The starting design is a 93-residue minibinder that lays two helices against a largely helical face of its target, an anaerobic benzoate catabolism transcriptional regulator from Actinomycetota.

Target sequence: MSGNADREYVIRGPQSFGMALREFRLRRGLTQAELAKTSGLHRSYLSELERGSTTDAVRYLVLACRALDLEIVLRPREGARKNGA

Starting design: DLEKELMDFKLAFKLFELILEAIKDIDIKIAFVKIFAKIFNKPMKKFIKRVKKEVKKKGKDKESVEILKRAQKMYKDYKKKFKELLKELKKEE

Backbone model:
């Protein structure tokens, strides 16, 4: 986004999902606690998600998508680049 | 941690719903629901069996019983939602 060529994250598993989540959180200037509040997730769970700890949620989705030759890509929505906007 | 695993299933279903909305082809939508339900339901059933054993082992403490009740309700609700989704999508086929 801000001069980075790689604004998309292809989700291949828990680690790539966690990296994308952390990157987009930081670009919005949010702490994990702030994001947890607005998303309804527990803070410790969000921390584990960002670290790519063993979570089956992302694995189930990737497996189902691969069975259909689908790819999961995360990118910022257009116009959502400003902090707190 | 049982609470973490419960949150995992909840996240998986929320993400499933978002991805389903992004799929435009009706035949692919139906296939995605069927495949994801198979991948999702079996581990959740196994998780509930594990929580039942933990509740029995811990003497049915309040926290463990509450997690079990939430897990059972979620599983029942998700199974119903998969069936309803397939019925609605097949009407559009």

On the binder's first helix, K4, M7, D8 and L11 gather around target Y45, while A12, L15 and I19 continue along target A57, L61 and C65. I23, in the following loop, meets target L70. The second helix sets A31, F32, I35, F36, I39 and P43 against the target's stretch from Y60 to L68. Every structure and binding outcome here comes from computation rather than measurement.

In terms of predicted binding, K4L with L11F, P43G and E93Q is an improvement over the starting design. F11 keeps the leucine's contacts with target Y45 and L49 and trades target A57 for F17 and L41, suggesting that a ring fills this hydrophobic patch better. L4 gives up a salt bridge to target E48 and lies against target S44 and Y45. G43 only grazes target Y60, and position 93 is off the interface. No single swap can take the credit, and all four pass into the running best.

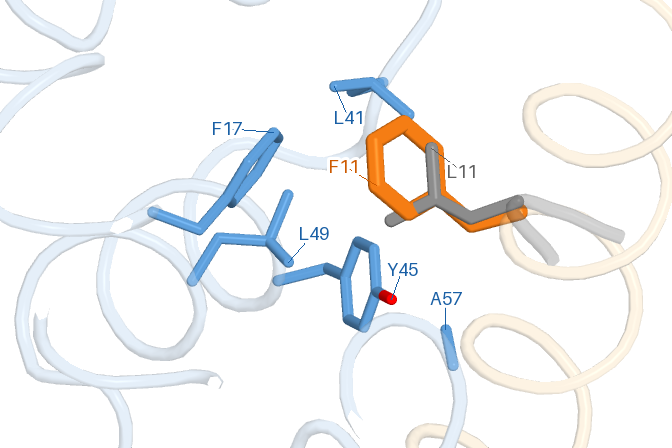
L11F beside target F17, L41, Y45 and L49, with the old side chain gray, the new one orange and target residues blue. Here and below, any dashes link polar atoms that lie close in one sampled model; the description keeps to bonds found in a majority of the models.

With M7Q, K14V, I35V and K45R, the mutant is likely a poorer binder than the running best. Q7 meets target H42 and Y45 as methionine does, and binder positions 14 and 45 make no lasting contact. The shorter V35 keeps target A64 but loses A67 and L68, a plausible source of the decline.

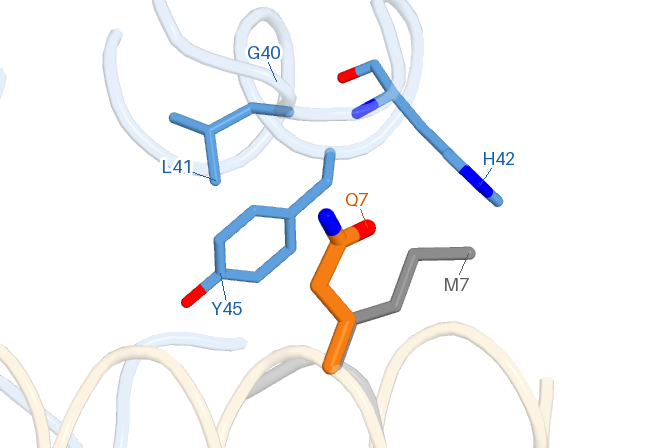
M7Q beside target H42 and Y45.

The L4Y, I28V, I35F and I39T form is predicted to grip the target far less tightly. Y4 gains a hydrogen bond to target S44, and position 28 stays marginal. F35 exchanges target L68 for L63, while T39 and the unchanged F36 both lose target A64. A bulky ring near a small polar residue may spoil the second helix's fit.

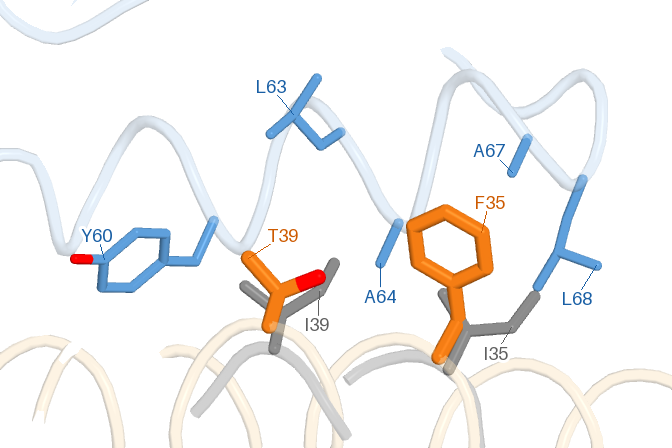
I35F and I39T beside target Y60, L63, A64, A67 and L68.

After D8A, F9V, A12L and F32Y, the binder is expected to hold on far more loosely than the running best does. The mutant cannot be placed reliably, so only the old contacts offer clues. Alanine cannot reproduce D8's hydrogen bonds to target Y45 and the backbone of target D56 and A57, and L12 may crowd target A57.

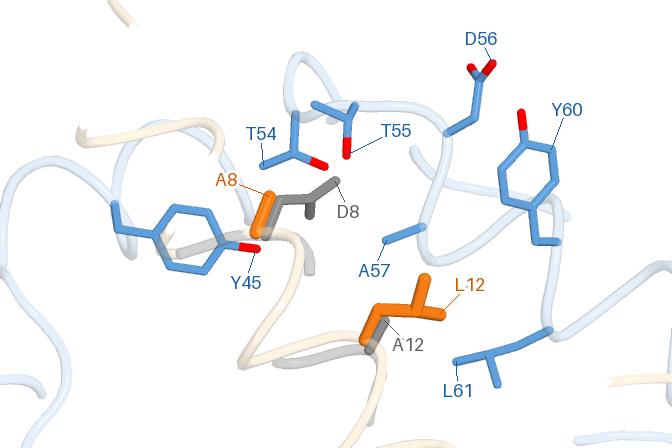
D8A and A12L beside target Y45, T55, D56 and A57.

For the M7F and D8E mutant, computed affinity falls sharply. F7 stays on target Y45 and trades target H42 for L41. E8 still bonds to the backbone of target D56, but loses the hydrogen bonds to target Y45 and A57. Glutamate preserves the charge, so its extra methylene may be what fits poorly, though F7 could share the blame.

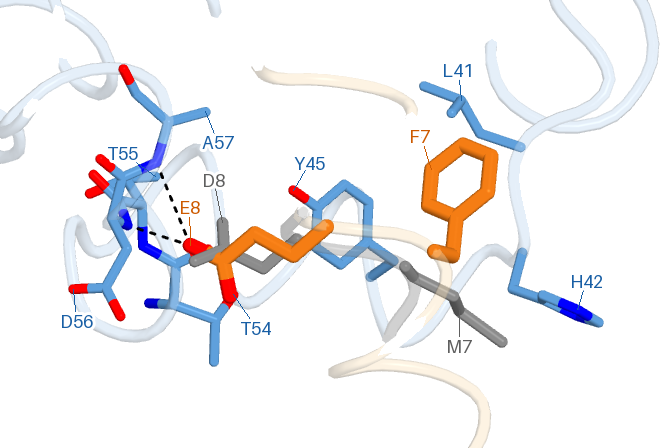
D8E and M7F beside target L41, H42, Y45, D56 and A57.

Together, F9Y, I23Y, F36M and I39A greatly destabilize the modelled complex. Y9 has no lasting contact, Y23 rests on target L70, and M36 keeps the phenylalanine's partners. A39 loses target A64, while binder I35 slips off target A67 and binder D8 loses its packing against target A57. Thinner hydrophobic cover along the second helix is one likely cost.

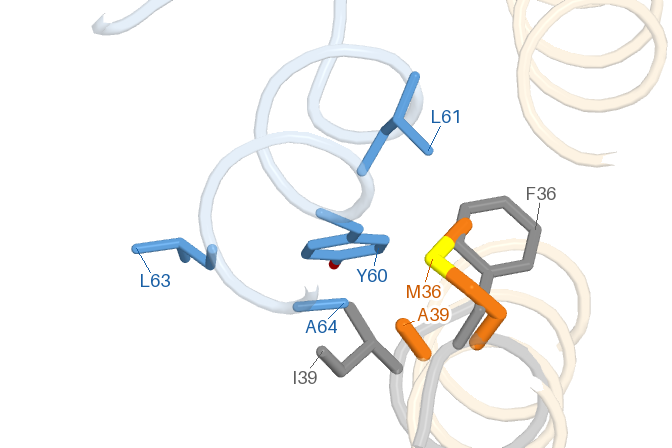
F36M and I39A beside target Y60, L61, L63 and A64.

In terms of predicted binding, D8H with I39L is a long step backward. H8 keeps a hydrogen bond to target Y45 but makes none to the target backbone, where a compact carboxylate is probably the better partner. L39 shifts from target A64 to L63. Binder L4 gains target E48, but I35 loses target A67 and F36 loses target A64, so both helices are disturbed.

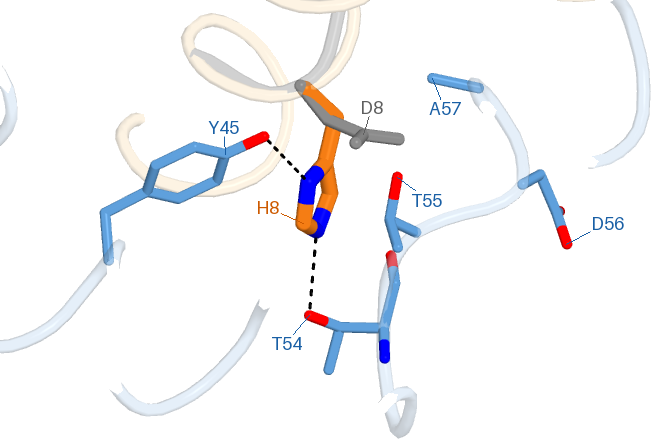
D8H beside target Y45, T54, T55, D56 and A57.

F9M and A12V leave the binder likely on par with the running best. M9 sits more fully against target Y60, and V12 reaches beyond target A57 to V58 and L61. Position 12 evidently has room for a small branched side chain, but the added contacts bring no clear gain and neither swap is kept.

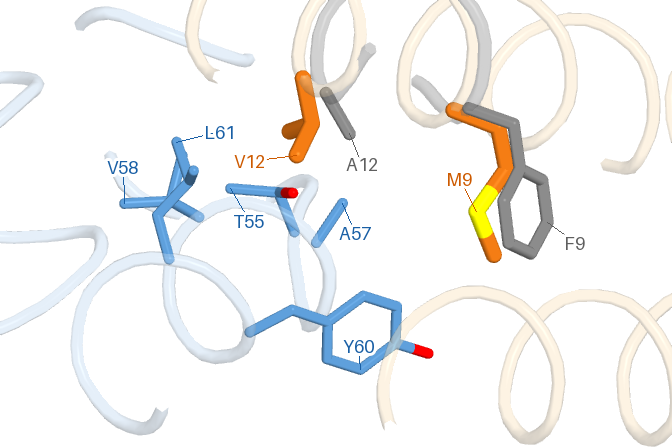
A12V and F9M beside target A57, V58, Y60 and L61.

The D8V, F11T, L15K and F32Q form has a far weaker predicted grip, and no dependable bound arrangement emerges. The swaps invert the chemistry of the old contacts: a hydrogen-bonding residue turns nonpolar, while three hydrophobic residues that cover target L49, L61 and L68 turn polar or charged. Any of these could contribute.

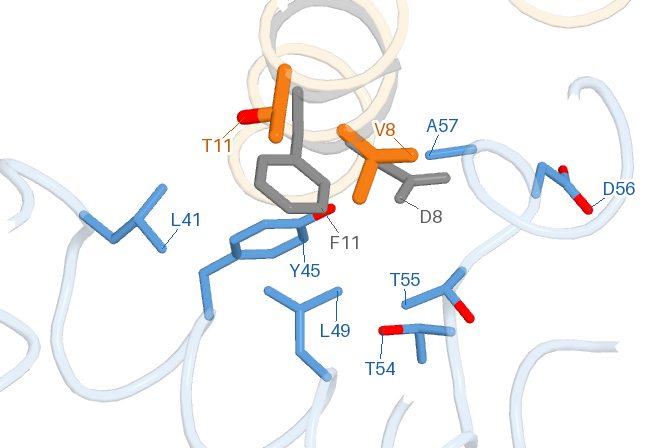
D8V and F11T, laid onto the earlier design's pose, beside target L41, Y45, L49 and D56.

After F11Y and L15G, the binder is expected to hold the target more loosely. Y11 retains target L41 and Y45 but loses F17 and L49, perhaps because its hydroxyl suits that nonpolar patch poorly. G15 has no side chain to cover target L61. A new contact between binder I19 and target C65 apparently does not compensate.

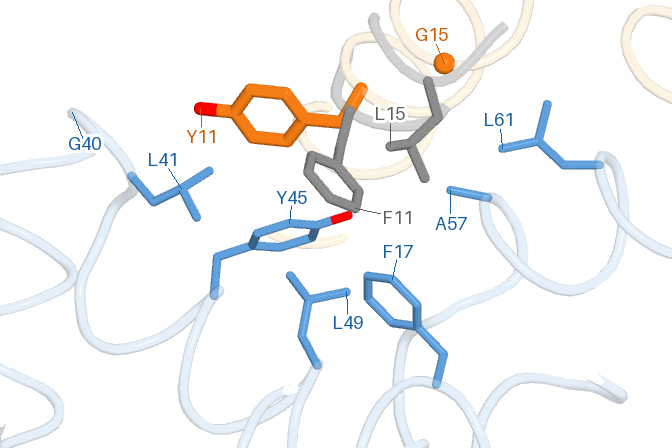
F11Y and L15G beside target F17, L41, Y45, L49 and L61.

For the L15I and F32G mutant, predicted affinity falls. I15 still meets target L61, whereas G32 gives up target A64 and C65 and only brushes L68. Nearby contacts rearrange, with binder I28 replacing A31 against target L68 and binder I19 moving from target I72 to C65. The missing ring seems the likelier cause.

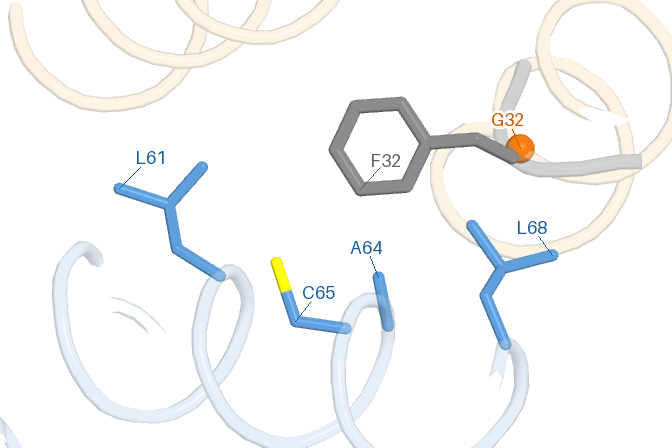
F32G beside target L61, A64, C65 and L68.

The pair D8N and L15K strongly destabilizes the modelled complex, leaving the binder's placement uncertain. Asparagine has aspartate's size but replaces an acceptor oxygen with a donor group, which may upset the hydrogen bonds. Lysine brings a charge to where leucine covers target L61. The two effects cannot be separated.

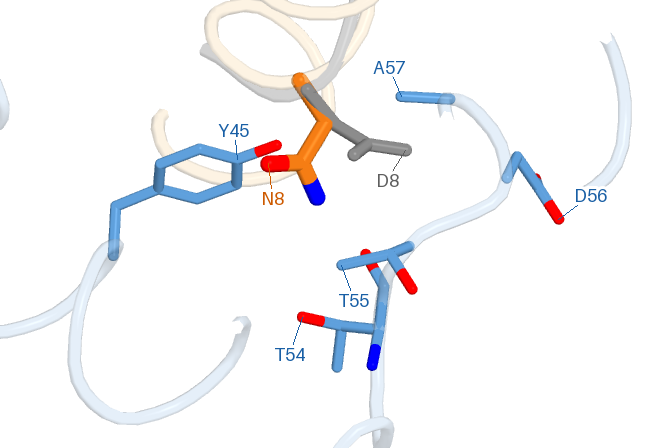
D8N, laid onto the earlier design's pose, beside target Y45, T55, D56 and A57.

In terms of computed binding, F11H with F36P is a major setback, and the mutant finds no convincing seat on the target. Histidine offers a smaller, more polar ring to target F17 and L49. Proline removes the ring that covers target Y60, L61 and A64, and may also distort the binder's second helix.

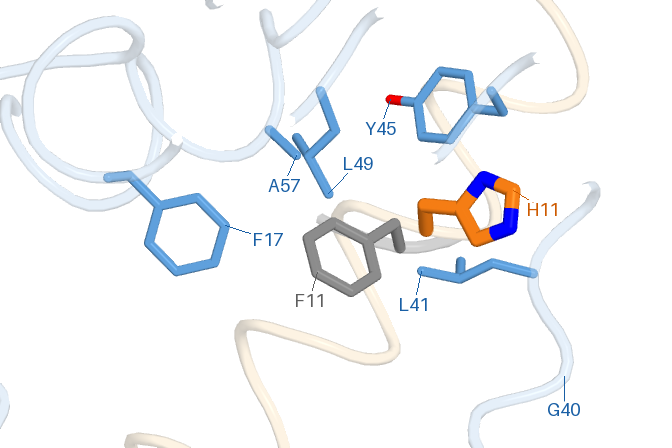
F11H beside target F17, L41, Y45 and L49.

With M7V and I19L, the mutant is likely as good a binder as the running best. V7 loses target H42 but keeps Y45, which suggests that the histidine contact is dispensable. L19 meets target L61 and I72 just as isoleucine does. Neither swap is carried forward.

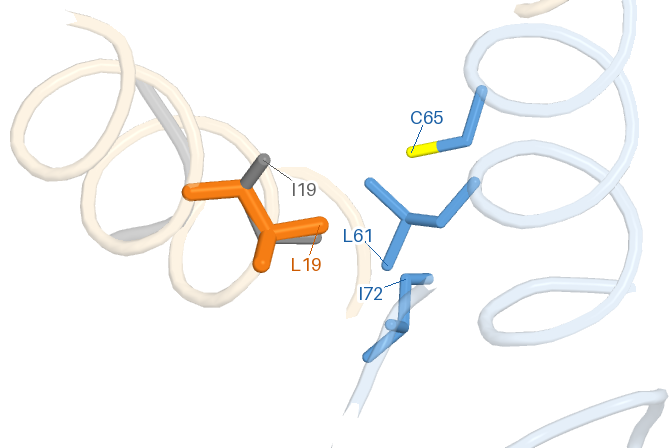
I19L beside target L61, C65 and I72.

The K42A, R50E, K60G and Q72K form is predicted to grip about as tightly as the running best. None of these binder positions touches the target consistently before or after, which probably explains why even a charge reversal matters so little. The running best stays as it is.

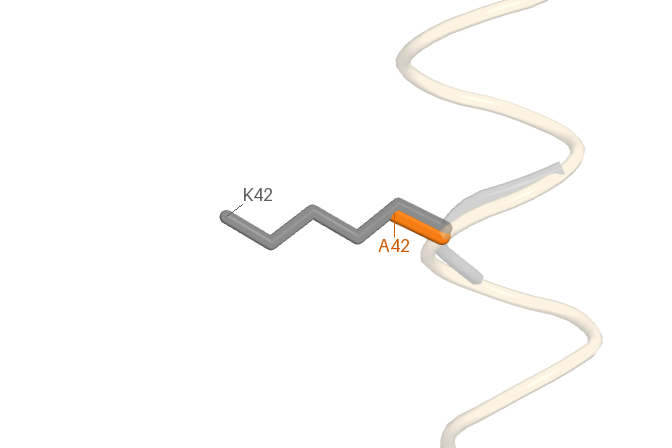
K42A, with no target residue close enough to be drawn.

After I19A and K45R, the binder is expected to hold on more tightly than the running best does. A19 loses target I72 and only skims L61, while R45 stays off the interface. The gains appear elsewhere: binder L15 adds target A57 and V58, and binder F32 adds target L61, although D8 loses its packing against target A57. The smaller residue may let its neighbors settle closer, but it is not tested alone. Both swaps join the running best.

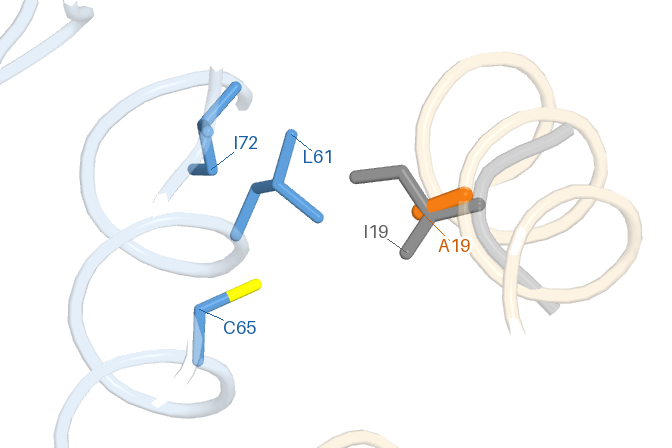
I19A beside target L61, C65 and I72.

For the F40Y and S64D mutant, computed affinity stays roughly level with the new running best. Y40 turns a glancing contact with target Y60 into a fuller one, binder D8 lies against target A57 again, and binder D64 has no steady partner on the target. The extra contact yields no evident benefit, and the swaps are left behind.

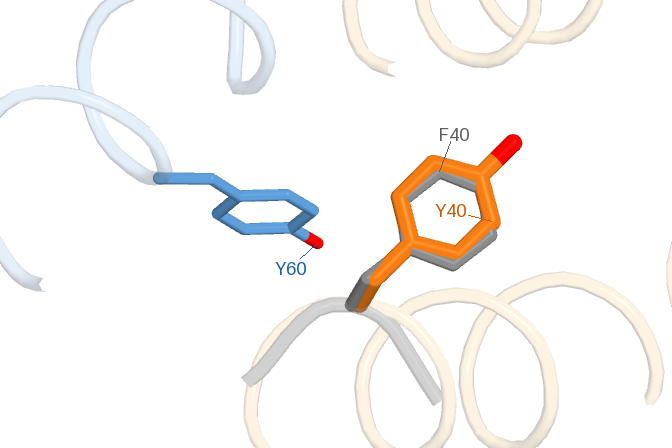
F40Y beside target Y60.

Combining A12K, I23M, A31V and G43T severely destabilizes the predicted complex, and the new contacts cannot be read with confidence. In the running best, A12 lies against target A57 and A31 against target L68. A long, charged lysine in the first of these spots is a plausible culprit, given that valine is tolerated there, but the other swaps may contribute.

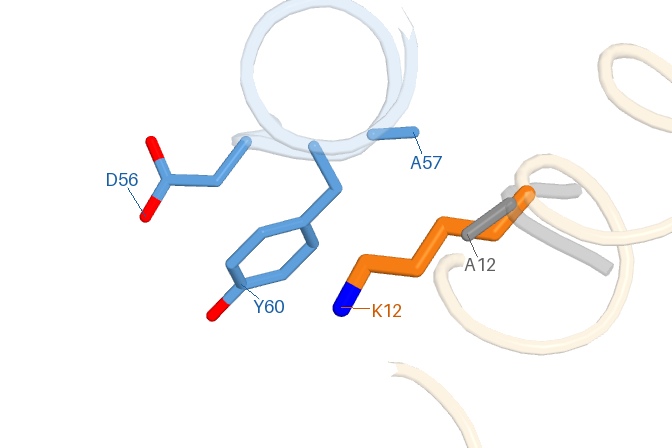
A12K beside target D56, A57 and Y60.

In terms of predicted binding, D8Q with F9L, F11L and L15K is a large step backward, with no trustworthy bound structure. Glutamine alters both length and charge at the hydrogen-bonding site, and the leucines remove two rings from the interface. K15 replaces a leucine now surrounded by target F17, A57, V58 and L61, where a charge would probably be costly to bury.

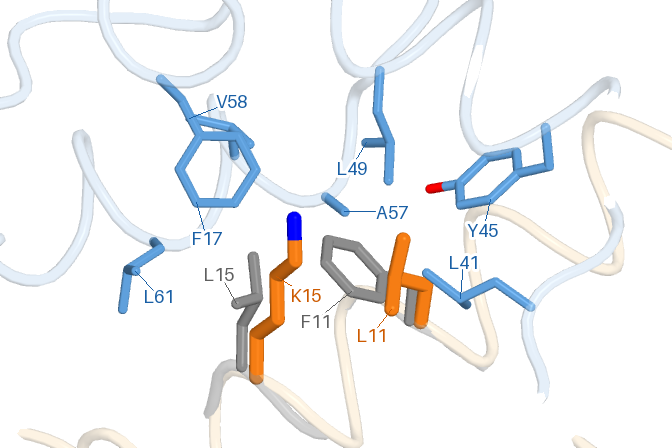
L15K and F11L, laid onto the earlier design's pose, beside target F17, Y45, L49, A57, V58 and L61.

The best design overall carries K4L, L11F, I19A, P43G, K45R and E93Q. It is predicted to bind far better than the starting design, and its interface is modelled with confidence.

Final design: DLELELMDFKFAFKLFELALEAIKDIDIKIAFVKIFAKIFNKGMRKFIKRVKKEVKKKGKDKESVEILKRAQKMYKDYKKKFKELLKELKKEQ

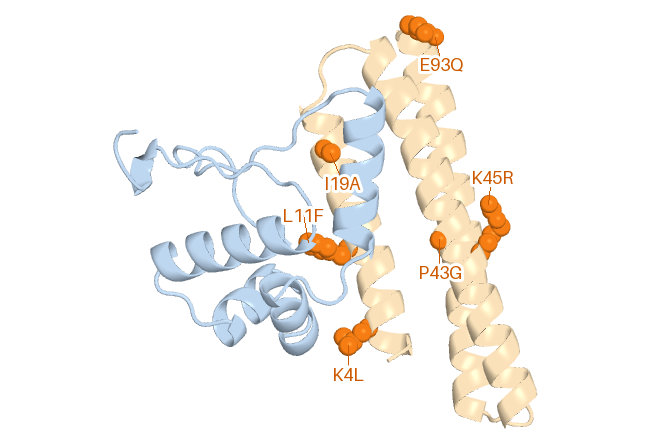
The whole final complex, with the target pale blue, the binder pale orange and side chains that differ from the start as orange spheres.

Against this target, the predictions favor a precise polar anchor beside a broad hydrophobic surface. The anchor is binder D8, hydrogen-bonded to target Y45 and the backbone of target D56 and A57. Every mutant that replaces it fares far worse, even with glutamate or asparagine, although each carries other swaps too. Beside it, the favored residues are phenylalanine at binder position 11, reaching target F17, L41 and L49, and leucine at 15, covering target L61. On the second helix, they are rings at 32 and 36 and isoleucines at 35 and 39, which together enclose target A64.

There is more latitude at binder positions 7 and 9, which accept some other nonpolar side chains, and at sites away from the interface. Small residues appear to suit position 12, as alanine or valine, and position 19, as alanine. With the caution that all swaps come in groups, the predictions argue against lysine at binder positions 12 or 15, more polar side chains at 11 or 32, glycine or proline in place of the large central hydrophobic residues, and reshaping the isoleucines at 35 and 39.